The target is the UPF0125 protein SAMN04487965_1438 from Gammaproteobacteria.

Target sequence: MTNIKTIAVEVVYALPHEQRLMRLLVQPGTTALEALVRSGIPEEYPEVDPATAKLGIFGQALGTKGLLPADQYVLQPGDRVEVYRPLIADPKQARKQRAEKAKKLAERQKAD

Starting minibinder sequence: ENYFLGYGFKSKEEALEFVKIIRESKDEELKKLADEMEELIEILASNEDFSKEMKEAYFRFTRVRDKIIEKLQ

A model of the two together, with the target as the first chain:
Amino acid sequence: MTNIKTIAVEVVYALPHEQRLMRLLVQPGTTALEALVRSGIPEEYPEVDPATAKLGIFGQALGTKGLLPADQYVLQPGDRVEVYRPLIADPKQARKQRAEKAKKLAERQKAD
Amino acid sequence: ENYFLGYGFKSKEEALEFVKIIRESKDEELKKLADEMEELIEILASNEDFSKEMKEAYFRFTRVRDKIIEKLQ
């Protein structure tokens, strides 16, 4: 097995008063959807569902205006995959659920 | 659909409300960032096509937003 080059990309999920920005090293050929899954953002934010999430690159929604959809768009070095906030859910309940999930995940990572 | 509206905000109005809150900070850098963000929101809210000007506005918006969030943490 020869050396496997990696490229640096980011995945960001932004909310009004916070954002979760994950920096990843992925293999060439990795798609935007694969980077979302590998970021752990869907596990930390259950409202982000890889099957239905709206993603953008470079300010453009993937799968629109000639861009390949998220499961086909091959990442370039330095790309930032932008996860759009889902429009559905009670905002207060969603905020509370995200805070509780983030707290539990952080406690788990500390126990490593 | 408008990309900045999905990038942390559900509407132009929500984004402008955020800016208003940030502008009330005593931190002069945050106030300056809030002014820049409002200008960029207006540009991005008019987005009909992904032009060079819109792309540049989007990049500035992401940098301004990153800085604001960093200072709030």

All structures and binding effects described here are model predictions, and none is an experimental finding.

The first variant puts tyrosine in place of the binder's Arg65, a helix 3 residue that hydrogen-bonds to the backbone of target Leu15 and Pro16. It is annotated as lowering predicted affinity, so the starting sequence remains the working design. The model cannot place the variant reliably. A rigid phenol is probably a poor substitute for a flexible arginine that donates hydrogen bonds to backbone carbonyls.

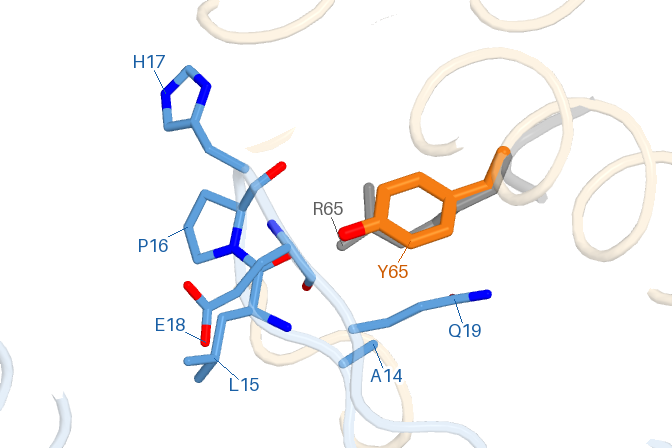
Tyrosine in place of Arg65 is overlaid on the earlier pose, with the old side chain gray, the new one orange and target Ala14 through Gln19 blue. The close-ups each come from a single predicted structure, whose polar contacts are dashed; a bond that most other predictions lack is treated as absent in the text.

The next variant combines valine in place of Gly8, a loop residue whose backbone hydrogen-bonds to target Arg85, with arginine in place of Ile69, which rests against target His17 and Glu18 from helix 3. Scoring the pair suggests poorer predicted binding, and no dependable pose emerges. Valine may strain the loop, or arginine may suit a packing position badly, but the effects cannot be separated.

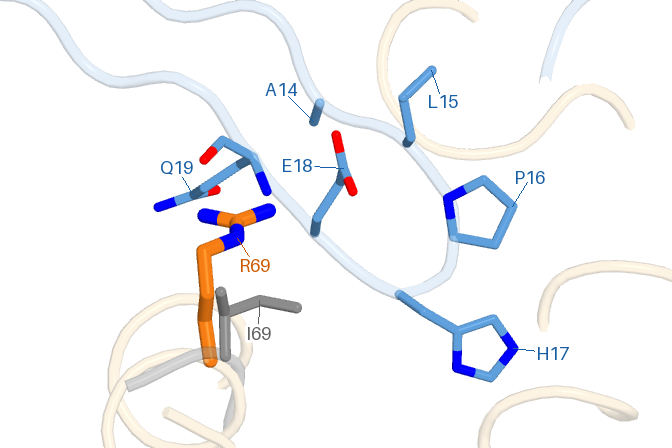
Arginine in place of Ile69 is overlaid on the earlier pose near target His17 and Glu18.

Methionine in place of Glu14 alters a helix 1 residue that forms a salt bridge with target Arg85. The swap is worth a look because it is predicted to impair binding. Its contacts are uncertain, but a neutral side chain cannot pair with arginine's charge, which is the likely cost.

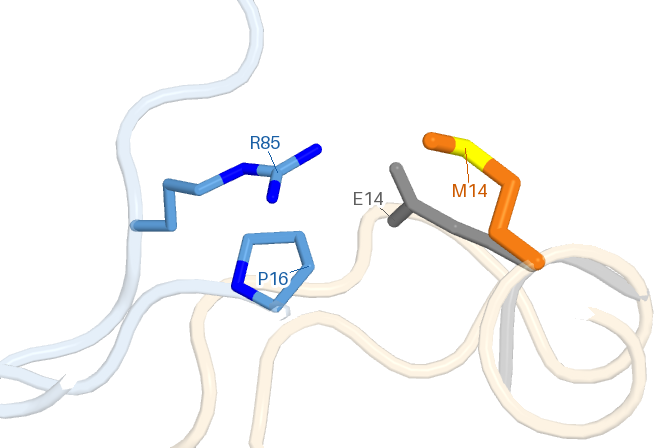
Methionine in place of Glu14 is overlaid on the earlier pose beside target Pro16 and Arg85.

Leucine in place of Lys55 changes a helix 3 side chain that lies against target Phe58. In silico, affinity declines relative to the working design, and the binder has no well-defined placement. Extra hydrophobicity beside this aromatic ring is apparently not enough, perhaps because leucine lacks lysine's reach.

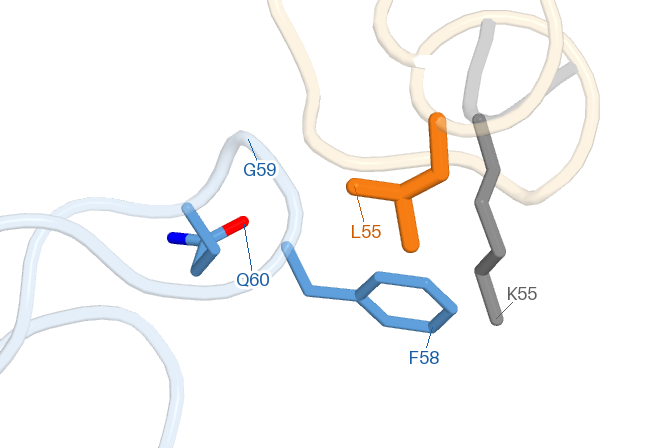
Leucine in place of Lys55 is overlaid on the earlier pose with target Phe58, Gly59 and Gln60.

Arginine in place of Lys55 varies the same contact with target Phe58 while keeping the positive charge. In the computational screen, it is predicted to weaken binding. Again there is no trustworthy pose. Taken with leucine, this suggests that lysine's slender shape matters, since neither a greasy side chain nor another cation replaces it.

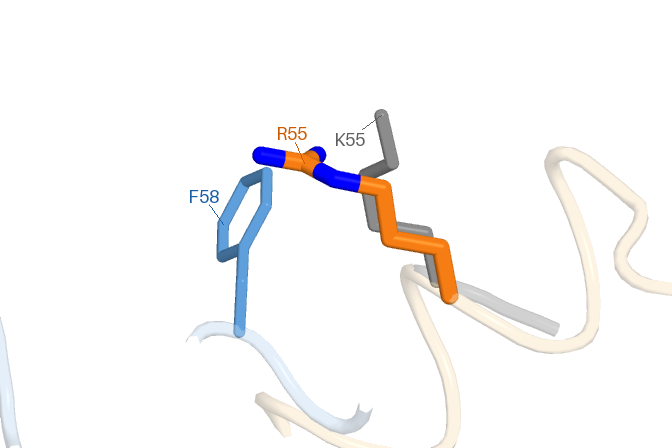
Arginine in place of Lys55 is overlaid on the earlier pose next to target Phe58.

Another variant pairs proline in place of Glu1, which has no steady target contact, with methionine in place of Ile69, the neighbor of target His17 and Glu18. It is annotated as greatly enhancing predicted affinity, and both swaps enter the working design. The pose shifts: Met69 reaches target Gln19 as well as His17 and Glu18, Pro1 grazes target Gly59 and Gln60, and binder Thr62 comes against target Arg80. Long, unbranched methionine may follow this surface better than isoleucine, although neither swap can be credited alone.

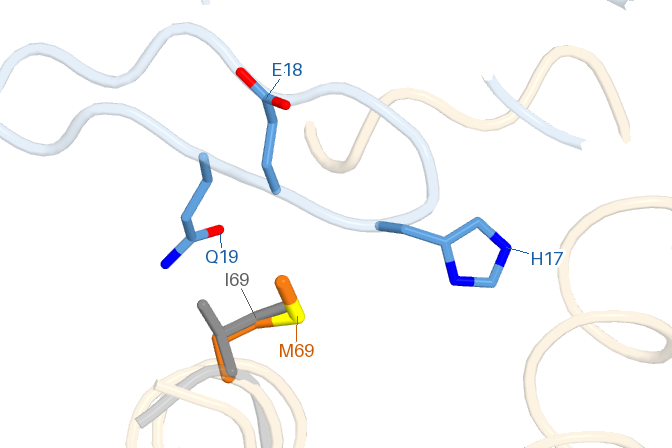
Methionine in place of Ile69 is shown with target His17, Glu18 and Gln19, with the old binder overlaid on the new pose.

Arginine in place of Gly6 adds a side chain to a loop position that only brushes target Val12, Ala14, Glu82 and Tyr84. Scoring suggests far poorer predicted binding than for the new working design. The model finds no convincing arrangement, possibly because the loop runs too close to the target to accommodate arginine.

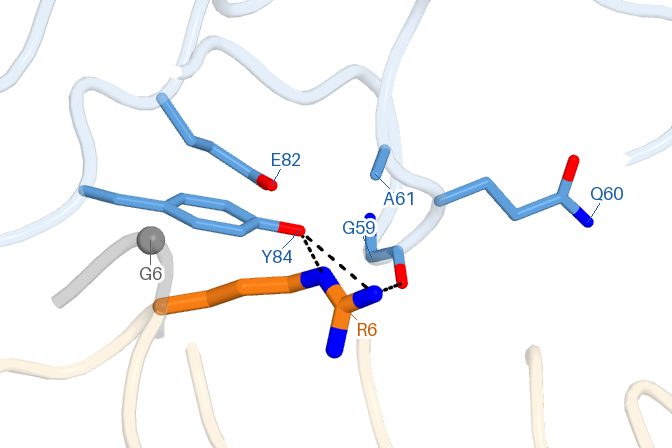
Arginine in place of Gly6 is shown with target Gly59, Gln60, Ala61, Glu82 and Tyr84.

Proline in place of Tyr58 replaces a helix 3 residue that now contacts target Phe58 and Glu82 and hydrogen-bonds to the latter. This swap deserves attention because it severely impairs modelled binding. No reliable complex results. Proline removes both ring and hydroxyl and tends to break helices, and any of these could contribute.

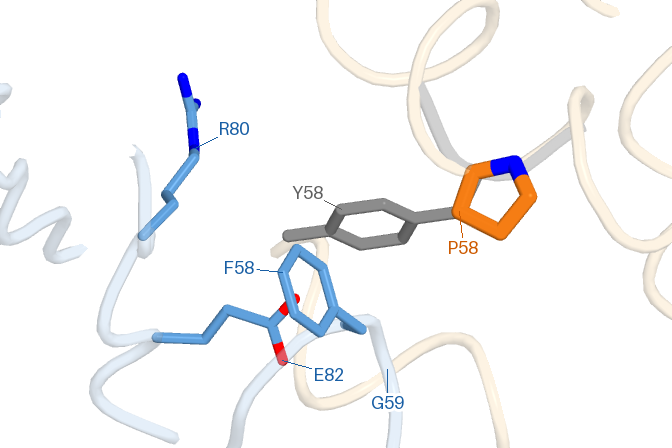
Proline in place of Tyr58 is overlaid on the earlier pose among target Phe58, Gly59, Arg80 and Glu82.

Threonine in place of Phe9 changes a loop residue that leans on target Pro16. Computed affinity falls far below that of the working design, with the pose left unresolved. Aromatic rings stack well against proline, and a small polar side chain probably cannot cover the same surface.

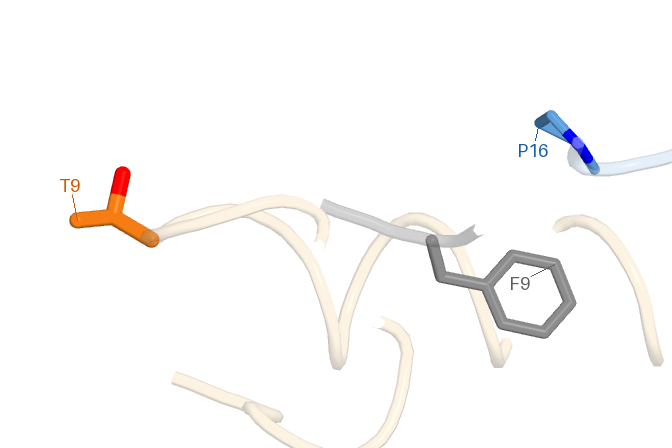
Threonine in place of Phe9 is overlaid on the earlier pose beside target Pro16.

Lysine in place of Phe59 changes another helix 3 contact with target Phe58. The screen predicts stronger binding, and the swap joins the working design. Lys59 still lies against that ring, while binder Tyr7 gains contact with target Val12, Ala14 and Gln19. Lysine's carbon chain and terminal charge can both suit an aromatic neighbor, though the benefit may also come from the way the loop settles.

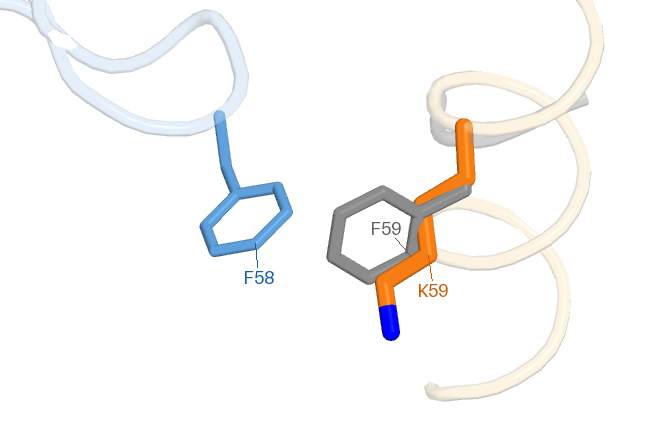
Lysine in place of Phe59 is shown with target Phe58.

Arginine in place of Gly6 returns, now alongside Lys59, with the glycine still skimming target Val12, Ala14, Glu82 and Tyr84. The variant is annotated as sharply lowering predicted affinity. Its placement is again uncertain, and the repeat supports the idea that bulk outweighs any attraction to target Glu82.

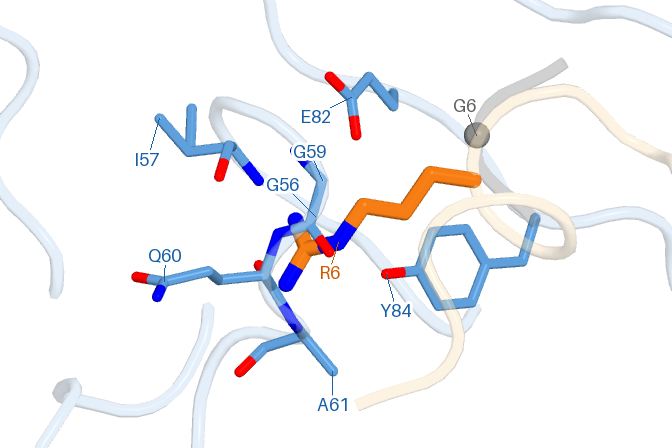
Arginine in place of Gly6 is overlaid on the earlier pose near target Gly59, Gln60, Glu82 and Tyr84.

Serine in place of Gly6, at that same lightly touching position, comes together with threonine in place of Phe50, a loop residue resting on target Phe58 and Gln60. Scoring points to poorer predicted binding. Ser6 contacts and hydrogen-bonds to target Glu82, but Thr50 makes no lasting contact, and binder Leu5 leaves target Tyr84. The lost packing may outweigh the new hydrogen bond, though each swap's share is unknown.

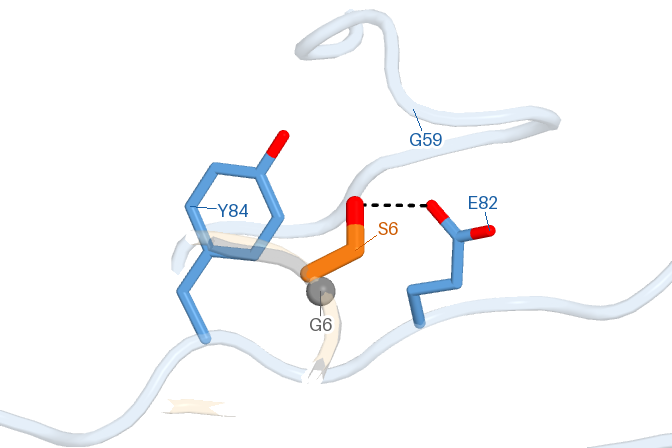
Serine in place of Gly6 is shown with target Gly59, Glu82 and Tyr84, with the old binder overlaid on the new pose.

Isoleucine in place of Gly8 alters the loop residue whose backbone bonds to target Arg85. It merits a look because it is expected to impair binding greatly. The backbone bond survives, but the pose shifts: binder Tyr3 and Tyr7 meet target Tyr84 as binder Leu5 leaves it, and Tyr7 loses target Gln19. A branched side chain probably disfavors the loop shape that glycine allows, which would also fit the earlier valine variant.

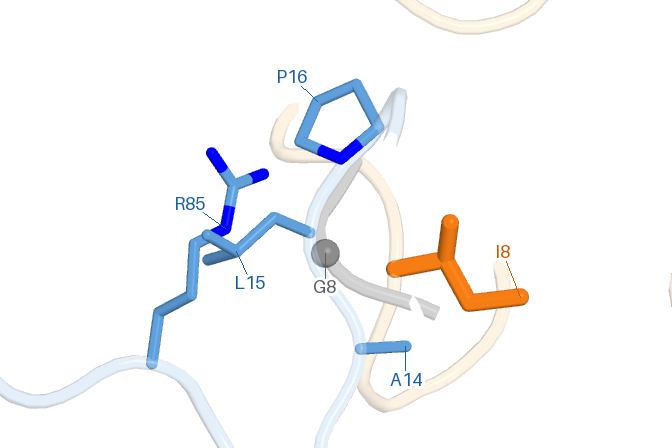
Isoleucine in place of Gly8 is shown with target Ala14, Leu15, Pro16 and Arg85.

Tyrosine in place of Phe9 adds a hydroxyl to the ring that covers target Pro16. In silico, affinity drops steeply relative to the working design. Tyr9 keeps the contact and adds a hydrogen bond to that proline's backbone, while binder Tyr7 loses target Gln19. These contacts do not explain so large a decline.

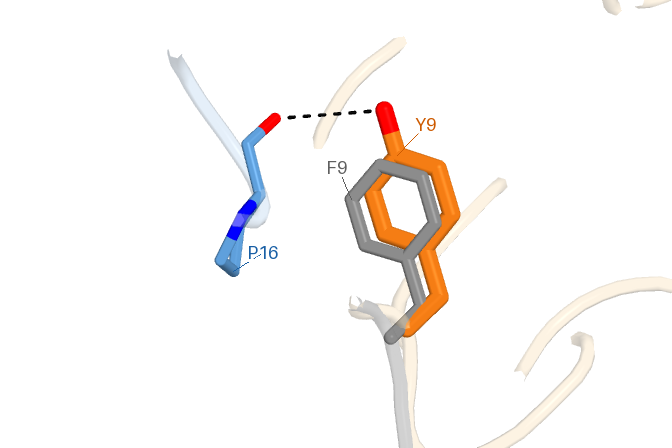
Tyrosine in place of Phe9 is shown against target Pro16.

Glutamine in place of Phe18 changes a helix 1 residue that sits against target Pro16 and His17. The computational screen predicts much weaker binding and yields no credible pose. A flexible polar amide likely cannot supply the broad nonpolar face that this target loop otherwise meets.

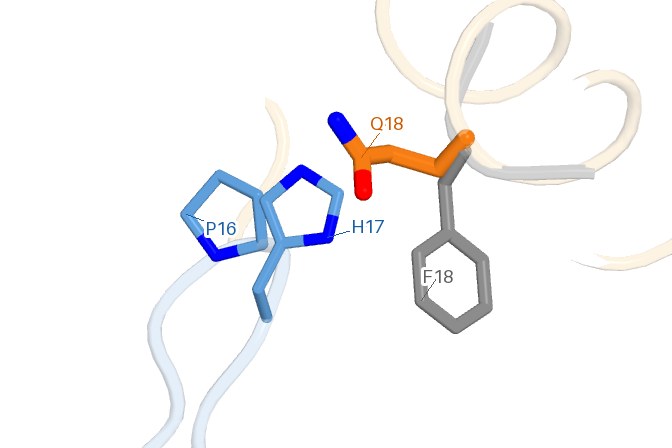
Glutamine in place of Phe18 is overlaid on the earlier pose with target Pro16 and His17.

Phenylalanine in place of Tyr7 removes the hydroxyl from a loop residue that contacts target Val12, Ala14 and Gln19 and hydrogen-bonds to target Arg80. The variant is annotated as enhancing predicted affinity and becomes the working design. Phe7 only brushes target Ala14 and Leu15. Binder Tyr58 gains a hydrogen bond to the backbone of target Gly59, while binder Arg65 loses one to target Gln19. The contacts give no clear explanation, though freeing position 7 may let other residues seat better.

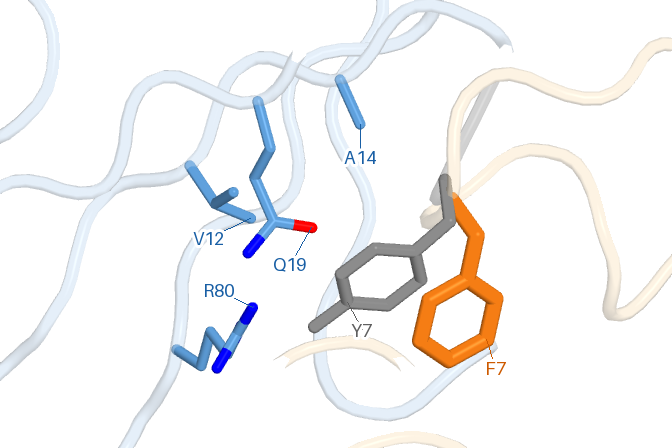
Phenylalanine in place of Tyr7 is shown with target Val12, Ala14, Gln19 and Arg80.

Aspartate in place of Glu14 keeps the charge but shortens the side chain that pairs with target Arg85. Scoring suggests poorer predicted binding. Asp14 has no steady target contact, and binder Phe50 and Lys55 both lose target Phe58. Together with the methionine variant, this implies that the salt bridge needs reach as well as charge.

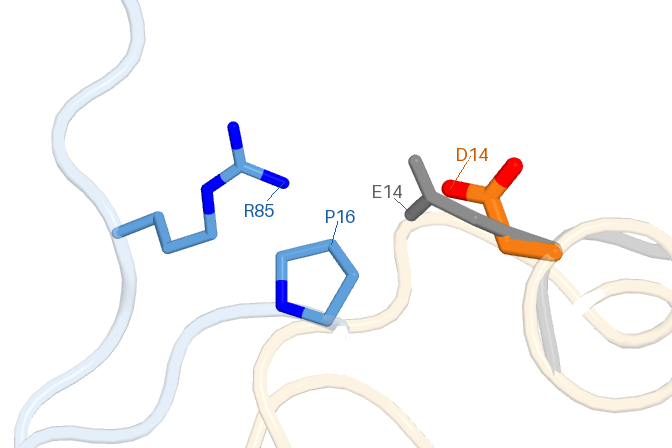
Aspartate in place of Glu14 is shown with target Pro16 and Arg85.

The best design overall carries proline in place of Glu1, phenylalanine in place of Tyr7, lysine in place of Phe59 and methionine in place of Ile69. It is predicted to bind far better than the start, and its interface is modelled with confidence.

Final sequence: PNYFLGFGFKSKEEALEFVKIIRESKDEELKKLADEMEELIEILASNEDFSKEMKEAYKRFTRVRDKIMEKLQ

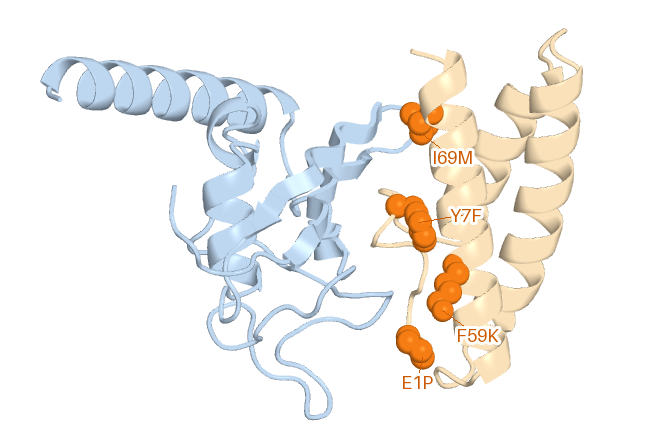
The whole final complex shows the target in pale blue and the binder in pale orange, with side chains that differ from the start as orange spheres.

Around target Pro16 and His17, the predictions favor plain aromatic rings at binder positions 9 and 18, with Arg65 bonding to the backbone of target Leu15 and Pro16. They also favor Met69 along target His17 through Gln19, although it is only tested together with Pro1. Target Arg85 is best served by a full-length glutamate at position 14 and the backbone of a glycine at position 8.

Around target Phe58, the preferred binder combines the rings of Phe50 and Tyr58 with lysines at 55 and 59, and Tyr58 also hydrogen-bonds to target Gly59 and Glu82. The modelled interface further includes binder Leu5 against target Tyr84, Thr62 against target Arg80, and Asp66 bonding to target Gln19 and Arg80, but no variant tests these positions.

In the binder's first loop, the predictions favor glycine at 6 and 8 and phenylalanine over tyrosine at both 7 and 9. They argue against adding bulk at those glycines, putting proline at 58, making 9 or 18 polar, shortening or neutralizing Glu14, and exchanging Lys55 for leucine or arginine. An added hydrogen bond is not enough reason to keep a swap, since the variants that gain one at position 6 or 9 both have weaker predicted binding.